Designing a minibinder against a bacterial calcineurin-like phosphoesterase domain

The surface that this binder covered was formed mainly by a stretch of loops and short helices near the target's amino terminus, together with a neighboring helix end and the loop that follows it. The target was a bacterial calcineurin-like phosphoesterase domain-containing protein, and the binder was a helical miniprotein of 63 residues. All structures and binding outcomes described here were predicted by computation, and none was measured in an experiment.

Target sequence: MISAGRSCPADYALPPKLFEAEPCGHCDTLYVAGGIYGNPEALKTLALLADEENASLVVVNGDMHWFDKTAQDFIHTERLAEPYIKLIGNVEAELRRETDIGAGCGCAYPDCVSQEAVERSNLIHRELKEALAFLPEYKAALARRPGVAVVEVGKQRVAISHGDEQFLAGWGCSREFLAEAGRQTELARWMSERRIDVLATTHTCAPAALAWGHGAVINNGAAGMPNFKGQFGGLITRIAALPHQDALYRGKVGGLYIEALPLRYDHEAFIRWFDDLWPQESPGEVSYRERIVQGTEDEIEDALLGGFLRCNNK

Starting binder sequence: MVDFDKYFGKDITEEDFLELLEELKEEGDEETYESFKYVYENAKIYGSEYLKEVYEMWKEKRK

The predicted pose of the binder on its target:
């Protein structure tokens, strides 16, 4: 039974064998950027960060589109992300459908999210669907995007999926679920059995990081929006043998640093772009403008669930 | 109403899955049909074993 914005359709399933695949790439530095939400300033800044590092690889981990609700803005997002590995998130999975199945945005929201917020997300997604109706080749490209990538960084296997290890829009890598000791034990065992050293996720739009010595899970929250009080850019996951001086927090697995790296995009330019698309009282404005302008109420420490330490930068 | 139990306890083949899709379409279970159609499309990305694996996961979630 499908409920718009809360259901998890069958095609969101990620069988464990997908995570056992041969790496799709090898690199010295990996960036994982989920939840760009069509923010062009985030993509421009991501490109600059990636160009500064040798042998880097960028994975866009779903929800690449959200606020970019016109055909022109949708195309612009796709062009800016053209050189990157692009995984499917719930937004893209529902955009590719030929027939509405009543799943709305496919966000699989837990019960604690208000019905009004769920309905606004479904309306935002509908505008994207309408724009995509004019872009059949981009719609076709979404159908070819995988839901899992395995990347080798140094000697370590990094698995990347939008939600969690079971479902494209799964919430098992949210702060709430990852804080549970039983969940931590289950995930660590699941990863060890599949020789996954790091699991990088997104979806929940709230960062989380947990490490246990020989494994880690890290959720970047949103690359295209603020994630903490007093932080006005996005957040991406960086994995490399050498630490980055600008990282907000880091953990270590097998000689690699696993880091949350701020994506300090042009904040004022993004607000102007957003406001041109999402006027007062529109679904995007009501749900997101406060976060975009002021950040969240979260402290960085709220994301740190064990084995990650806040960095002494600024 | 589609009888999912006829595949219980055996590996679903690609042919079984296509038959299931037709039964879902004929019975008018559009919600499950559209989901399973994209399970079939995903198998083009992930390989044919994906169909069996997702069907088993879907059955377990129904319980």
């Amino acid at each position: 039974m499908i409920s718009a914005g809360r259901s998890c359709p069958a095609d969101y399933a990620l069988p464990p064998k997908l995570f056992e695949a041969e790496p799709c790439g090898h690199c010295d530095t990996l960036y994982v950027a989920g939840g760009i939400y069509g923010n062009p300033e985030a993509l421009k800044t991501l490109a600059l960060l990636a160009d500064e590092e040798n042998a880097s690889l960028v994975v866009v981990n779903g929800d690449m589109h959200w606020f970019d609700k016109t055909a022109q803005d949708f195309i612009h997002t796709e062009r800016l992300a053209e050189p990157y590995i692009k995984l499917i998130g719930n937004v893209e999975a529902e955009l590719r459908r030929e027939t509405d199945i009543g799943a709305g945005c496919g966000c699989a929201y837990p019960d604690c999210v208000s019905q009004e917020a769920v309905e606004r997300s479904n309306l935002i997604h509908r505008e994207l669907k309408e724009a995509l109706a004019f872009l059949p080749e981009y719609k076709a490209a979404l159908a070819r995007r995988p839901g899992v990538a395995v990347v080798e960084v140094g000697k370590q296997r990094v698995a990347i999926s939008h939600g969690d290890e079971q479902f494209l829009a799964g919430w098992g890598c949210s702060r709430e679920f990852l804080a549970e000791a039983g969940r931590q034990t289950e995930l660590a065992r699941w990863m060890s059995e599949r020789r996954i050293d790091v699991l990088a996720t997104t979806h929940t739009c709230a960062p989380a990081a947990l490490a246990w010595g020989h494994g880690a899970v890290i959720n970047n929250g949103a690359a295209g929006m603020p994630n903490f009080k007093g932080q006005f850019g996005g957040l991406i996951t960086r994995i490399a043998a050498l630490p980055h001086q600008d990282a907000l927090y880091r953990g270590k697995v097998g000689g690699l640093y696993i880091e949350a790296l701020p994506l300090r995009y042009d904040h004022e330019a993004f607000i102007r772009w957003f406001d041109d698309l999402w006027p007062q009282e529109s679904p995007g404005e009501v749900s997101y403008r406060e976060r975009i302008v002021q950040g969240t109420e979260d402290e960085i420490e709220d994301a740190l669930l064990g084995g990650f330490l806040r960095c002494n930068n600024k | 109403m589609v009888d999912f139990d006829k595949y219980f306890g055996k590996d679903i083949t690609e042919e079984d899955f296509l038959e299931l899709l037709e039964e879902l379409k004929e019975e008018g279970d559009e919600e499950t049909y559209e989901s399973f159609k994209y399970v079939y499309e995903n198998a083009k990305i992930y390989g044919s074993e994906y169909l069996k694996e997702v069907y088993e996961m879907w059955k377990e979630k129904r319980k």

The starting binder faced the target with its third and fourth helices. From helix 3, Phe36 and Val39 rested on the target's Ala10, Tyr38 lay against Asp11, Arg96 and Arg97, and Tyr46 met Leu18. From helix 4, Tyr50, Glu53, Val54 and Met57 gathered around the target's Pro15. Each new design was made by mutating the best design so far, initially this one.

The first design combined E31M and Y46F, both in helix 3, and was a far poorer predicted binder. Glu31 had lain against the target's Ile2 and hydrogen bonded to its backbone. Tyr46 had touched the target's Leu18 and Pro146 and hydrogen bonded to the backbone of Gly147. Both mutations removed polar groups capable of such bonds, but the variant could not be placed reliably on the target, and neither could be blamed individually.

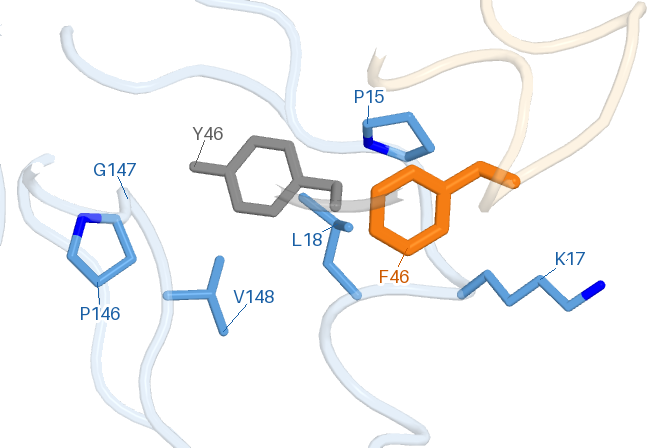
Y46F, overlaid on the earlier pose near target Leu18, Pro146 and Gly147, with the old side chain gray, the new one orange and target residues blue. Each close-up shows one of several predicted models, with close polar atoms joined by dashes; a bond that most other predictions lack is treated as absent in the text.

S35K, also in helix 3, was predicted to destabilize the complex severely. The small serine had only grazed the target's Pro9, Ala10, Asp11, Arg97 and Ile101, and with lysine no dependable binding arrangement emerged. A long, charged side chain may have lacked room among so many neighbors.

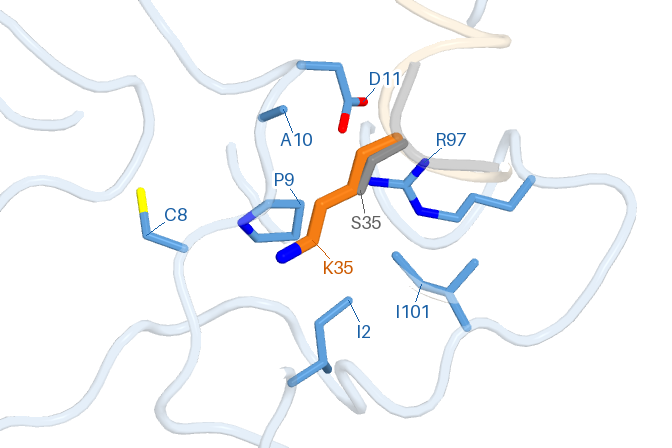
S35K, overlaid on the earlier pose among target Pro9, Ala10, Asp11, Arg97 and Ile101.

Y38E was computed to be about neutral and was not kept. Tyr38 had packed against the target's Asp11, Arg96 and Arg97 and hydrogen bonded to the Arg96 backbone. Glutamate still touched Asp11 and formed a salt bridge with Arg96, which plausibly compensated for the missing ring. Elsewhere, binder Lys61 gained a hydrogen bond to the backbone of target Cys8, while binder Met57 lost contact with target Phe167.

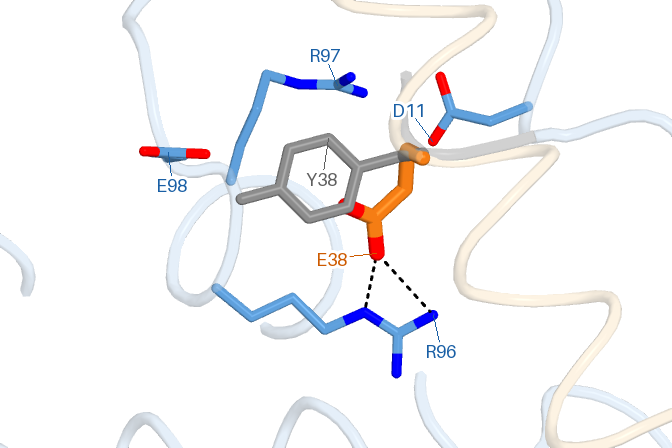
Y38E with target Asp11, Arg96, Arg97 and Glu98.

E31Y gave a much poorer predicted binder. An aromatic ring replaced the glutamate that had bonded to the backbone of the target's Ile2, and the binder's position became uncertain. Because this mutation came alone, it showed that position 31 was itself sensitive, perhaps to added bulk or to loss of the carboxylate.

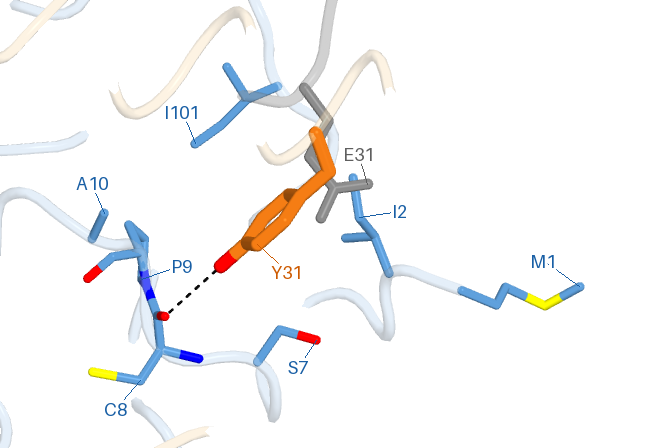
E31Y near target Ile2, Pro9 and Ile101.

Together, E34D in helix 3 and E49A in helix 4 were computed to be highly unfavorable. Glu34 had rested on the target's Thr99 and Ile101, whereas Glu49 had scarcely reached Lys17. Aspartate keeps the charge but shortens the reach, and alanine removes the charge altogether. Either loss could have mattered, and there was no trustworthy model of the complex to distinguish them.

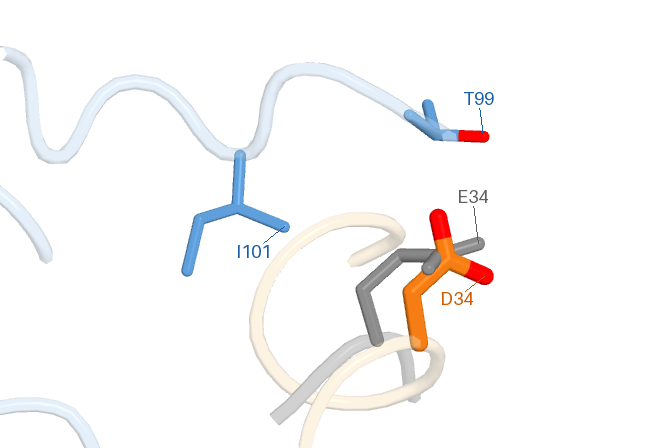
E34D, superimposed on the earlier pose beside target Thr99 and Ile101.

Y38F with S48L was predicted to stabilize the complex greatly, and this became the best design so far. Without the hydroxyl, residue 38 lost its hydrogen bond to the target's Arg96 backbone and its contact with Arg97, but it stayed against Asp11 and Arg96 and now reached Ala143. A plain aromatic ring may have suited the alanine methyl and the hydrocarbon part of the arginine. Position 48 in helix 4 had no lasting target contact before or after, although leucine generally favors a helix more than serine does. The credit could not be divided between the mutations. Meanwhile, binder Glu49 gained a salt bridge with target Lys17, and Glu31 and Glu34 stopped packing against target Ile2 and Thr99, respectively.

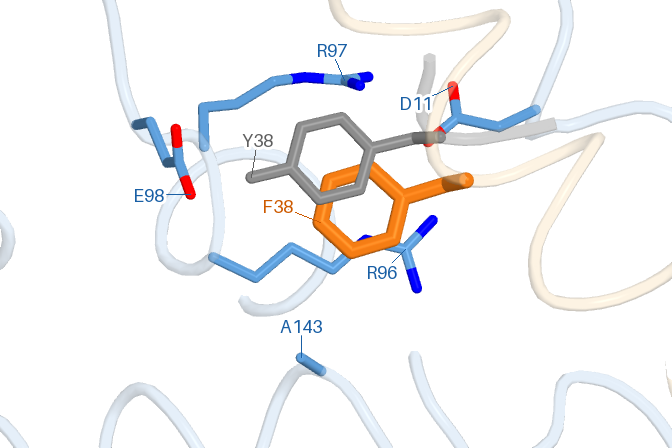
Y38F with target Asp11, Arg96, Arg97 and Ala143.

Adding E31Q and V39Y to that design produced a far poorer predicted binder. Glu31, which by then lay on the target's Ile101, became a glutamine that only brushed it. Val39 had covered the target's Ala10 and Asp11, but tyrosine retained only Asp11. The binder shifted, Phe36 left Ala10, and the bonds from Glu49 and the Tyr46 backbone to target Lys17 disappeared. The large ring may have displaced helix 3, though its effect was not isolated.

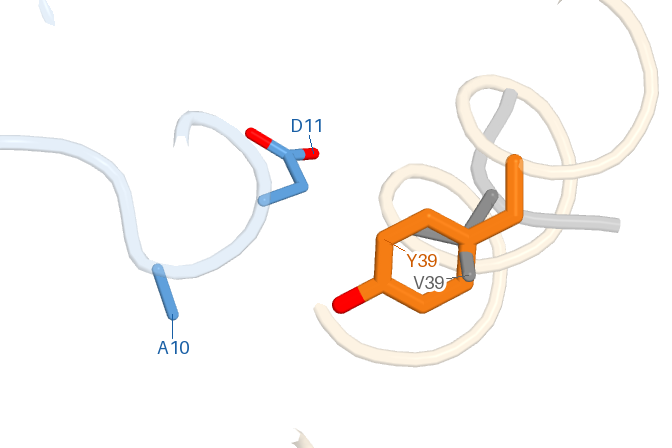
V39Y beside target Ala10 and Asp11.

E30D left the predicted stability of the complex essentially unchanged and was not carried forward. This helix 3 glutamate had skimmed the target's Thr99 and Ile101, and aspartate skimmed only Ile101. With the charge preserved at so marginal a contact, there was probably little to gain or lose.

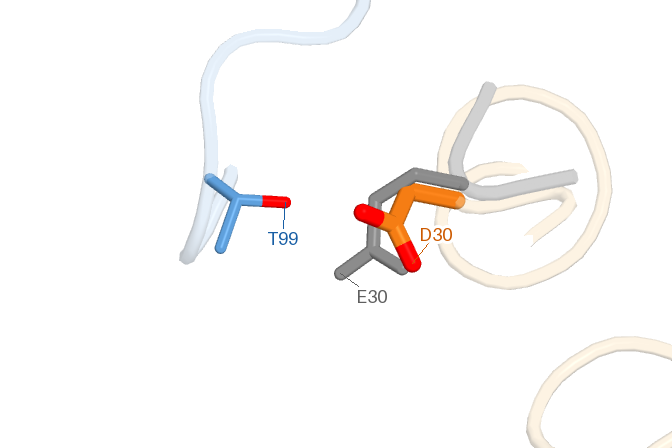
E30D near target Thr99.

The pairing of Y46E and E53M was predicted to destabilize the complex strongly. Tyr46 had leaned on the target's Leu18 while its backbone hydrogen bonded to Lys17, and Glu53 had touched the target's Pro15. The variant had no reliable placement. A carboxylate would be a poor substitute for a ring beside leucine, and methionine removed a negative charge near Lys17, so both mutations offered plausible causes.

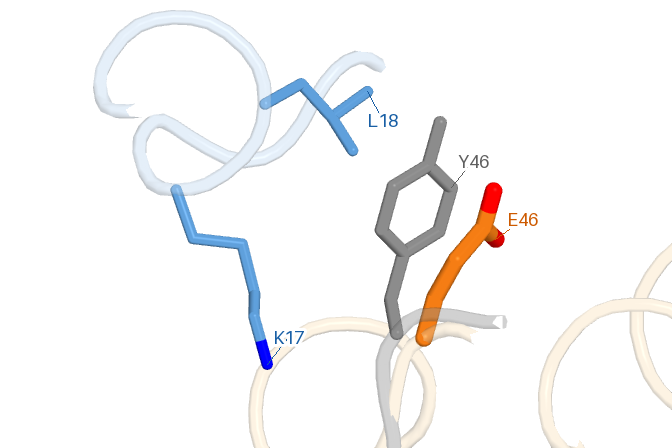
Y46E, superimposed on the earlier pose with target Lys17 and Leu18.

The adjacent mutations E34T and S35I were computed to be very unfavorable. Thr34 kept contact with the target's Ile101 but lacked the hydrogen bond that Glu34 had made to Thr99. Ile35 touched the target's Ala10, as serine did in the best design so far. However, the binder moved: Phe36 came off Ala10, and Phe38 slid from target Arg96 toward Arg97, Thr99 and Ile101. Crowding at position 35 would fit both this result and S35K, although the lost hydrogen bond could also have contributed.

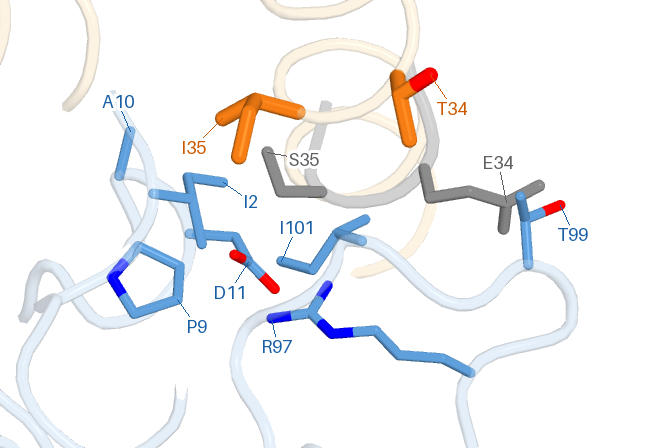
S35I and E34T with target Ala10, Asp11, Thr99 and Ile101.

F36W made a better predicted binder and joined Y38F and S48L in the best design so far. Like phenylalanine, tryptophan lay against the target's Ala10, and its broader ring may have covered that small nonpolar residue more fully. The contacts alone did not explain the gain, since no new partner appeared and binder Glu34 lost its hydrogen bond to target Thr99.

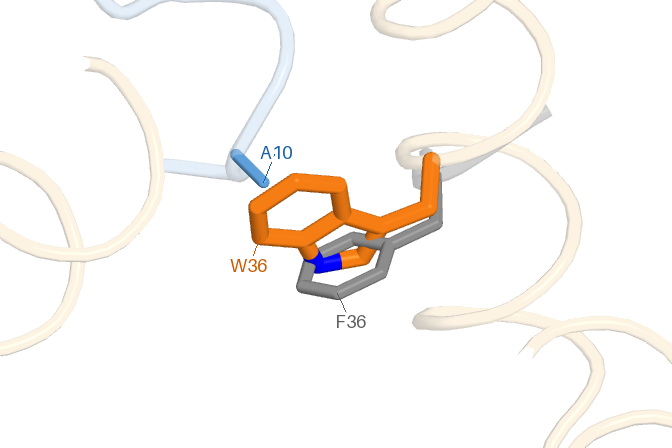
F36W beside target Ala10.

A design carrying E31R and E53Y was a much poorer predicted binder. Arg31 still touched the target's Ile101, but with the opposite charge. Glu53 had contacted the target's Pro15 and formed a salt bridge with Lys17, whereas tyrosine gave up Lys17 and lay along Leu14, Pro15 and Pro16. Nearby, binder Tyr50 lost target Leu18, and binder Val54 lost Ala13 and Pro15. The new ring seemed to make its contacts at the expense of its helix 4 neighbors, though the charge reversal may have shared responsibility.

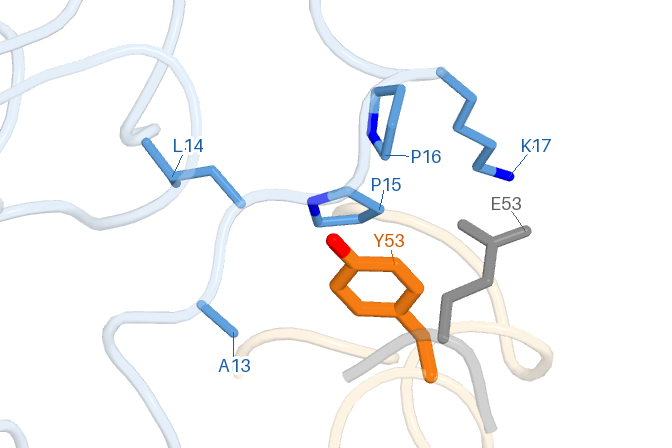
E53Y with target Leu14, Pro15, Pro16 and Lys17.

I45K, in helix 3, was computed to be neither favorable nor unfavorable and was set aside. Neither isoleucine nor lysine made persistent contact with the target in this background, which probably explains why such different side chains were tolerated. The salt bridge between binder Glu53 and target Lys17 disappeared without evident cost, suggesting that it was not essential by itself.

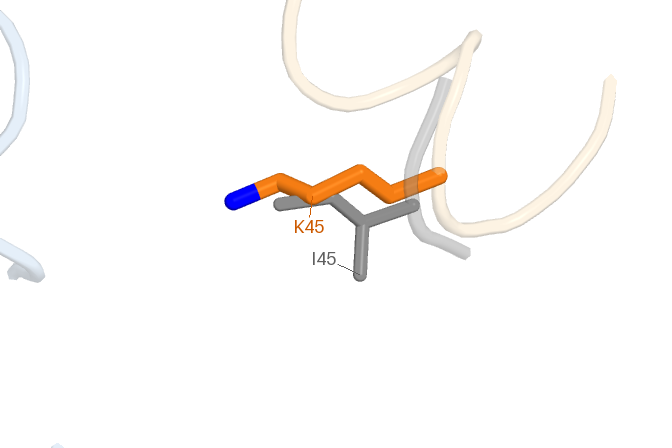
I45K, with no target residue near enough to be drawn.

V39W alone was predicted to destabilize the complex greatly. Valine had fitted against the target's Ala10 and Asp11, and with tryptophan no convincing bound arrangement was found. Helix 3 probably approached the target too closely here to admit a large ring, a reading consistent with the design containing V39Y.

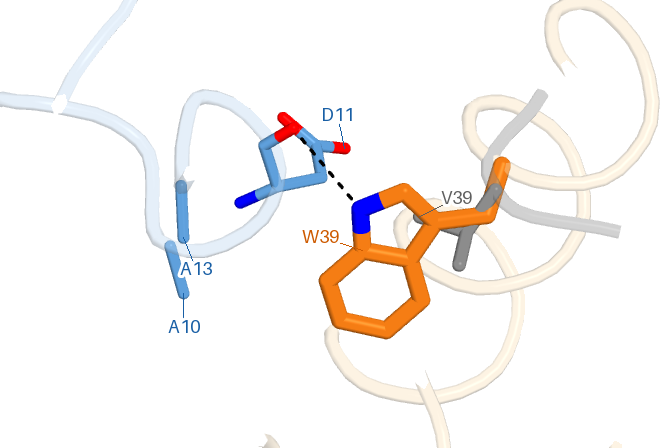
V39W near target Ala10, Asp11 and Ala13.

F38Y combined with V39F was computed to be strongly unfavorable. Phe38 had contacted the target's Asp11, Arg96 and Ala143, with Val39 next to it on Ala10 and Asp11, but the variant's position was too uncertain for new contacts to be read. An aromatic residue at 39 again suggested crowding, although the restored hydroxyl at 38 could not be excluded as a cause.

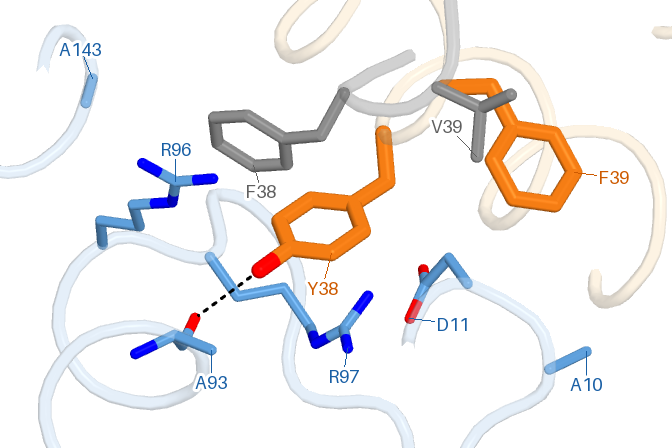
F38Y and V39F with target Ala10, Asp11, Arg96 and Ala143.

F38Y with V39A also yielded a far poorer predicted binder. Tyr38 kept the partners of phenylalanine and regained the target's Arg97 and the hydrogen bond to the Arg96 backbone, while binder Ser35 picked up target Pro9. Ala39 touched the target's Asp11 but no longer reached Ala10. Alanine may have left a gap that valine filled, although the tyrosine could also have been costly. Added contacts were evidently no guarantee of better predicted binding.

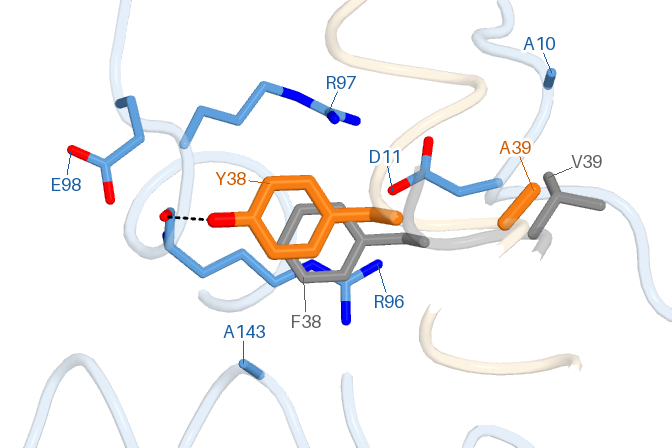
F38Y and V39A with target Ala10, Asp11, Arg96, Arg97 and Ala143.

The best design overall carried F36W, Y38F and S48L. It was a far better predicted binder than the starting design, and its interface was modeled with confidence.

Final binder sequence: MVDFDKYFGKDITEEDFLELLEELKEEGDEETYESWKFVYENAKIYGLEYLKEVYEMWKEKRK

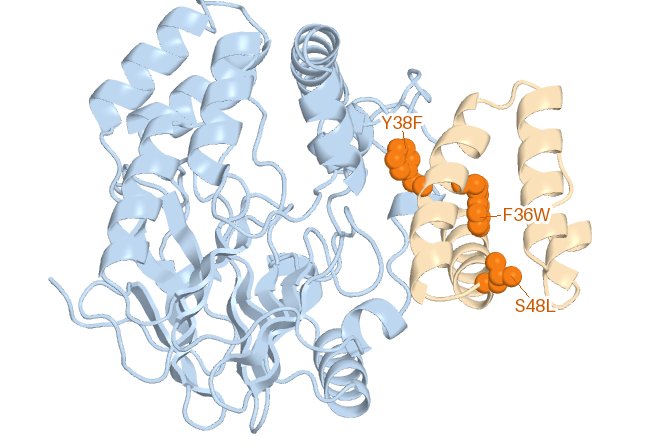
The whole final complex, with the target pale blue, the binder pale orange and the side chains from F36W, Y38F and S48L as orange spheres.

For this target, the predictions favored a close, largely nonpolar fit around its Ala10 and Asp11. On the binder, that meant a small serine at 35, a broad tryptophan at 36 and a compact valine at 39. Phenylalanine at 38, reaching target Arg96 and Ala143, was favored in combination with leucine at 48, which lay outside the interface. A second patch laid the binder's Tyr46 and Tyr50 against target Lys17 and Leu18, and Glu53, Val54 and Met57 around target Pro15. Of these, only 46 and 53 were mutated, and never alone, so their preferences were less certain.

The predictions argued against long or bulky side chains at binder position 35, and against aromatic rings, and possibly alanine, at 39. They also favored retaining Glu31, Glu34, Tyr46 and Glu53, since every design replacing one of them fared far worse, although only Glu31 was tested separately. The peripheral positions 30 and 45 tolerated the mutations tried but offered no predicted gain.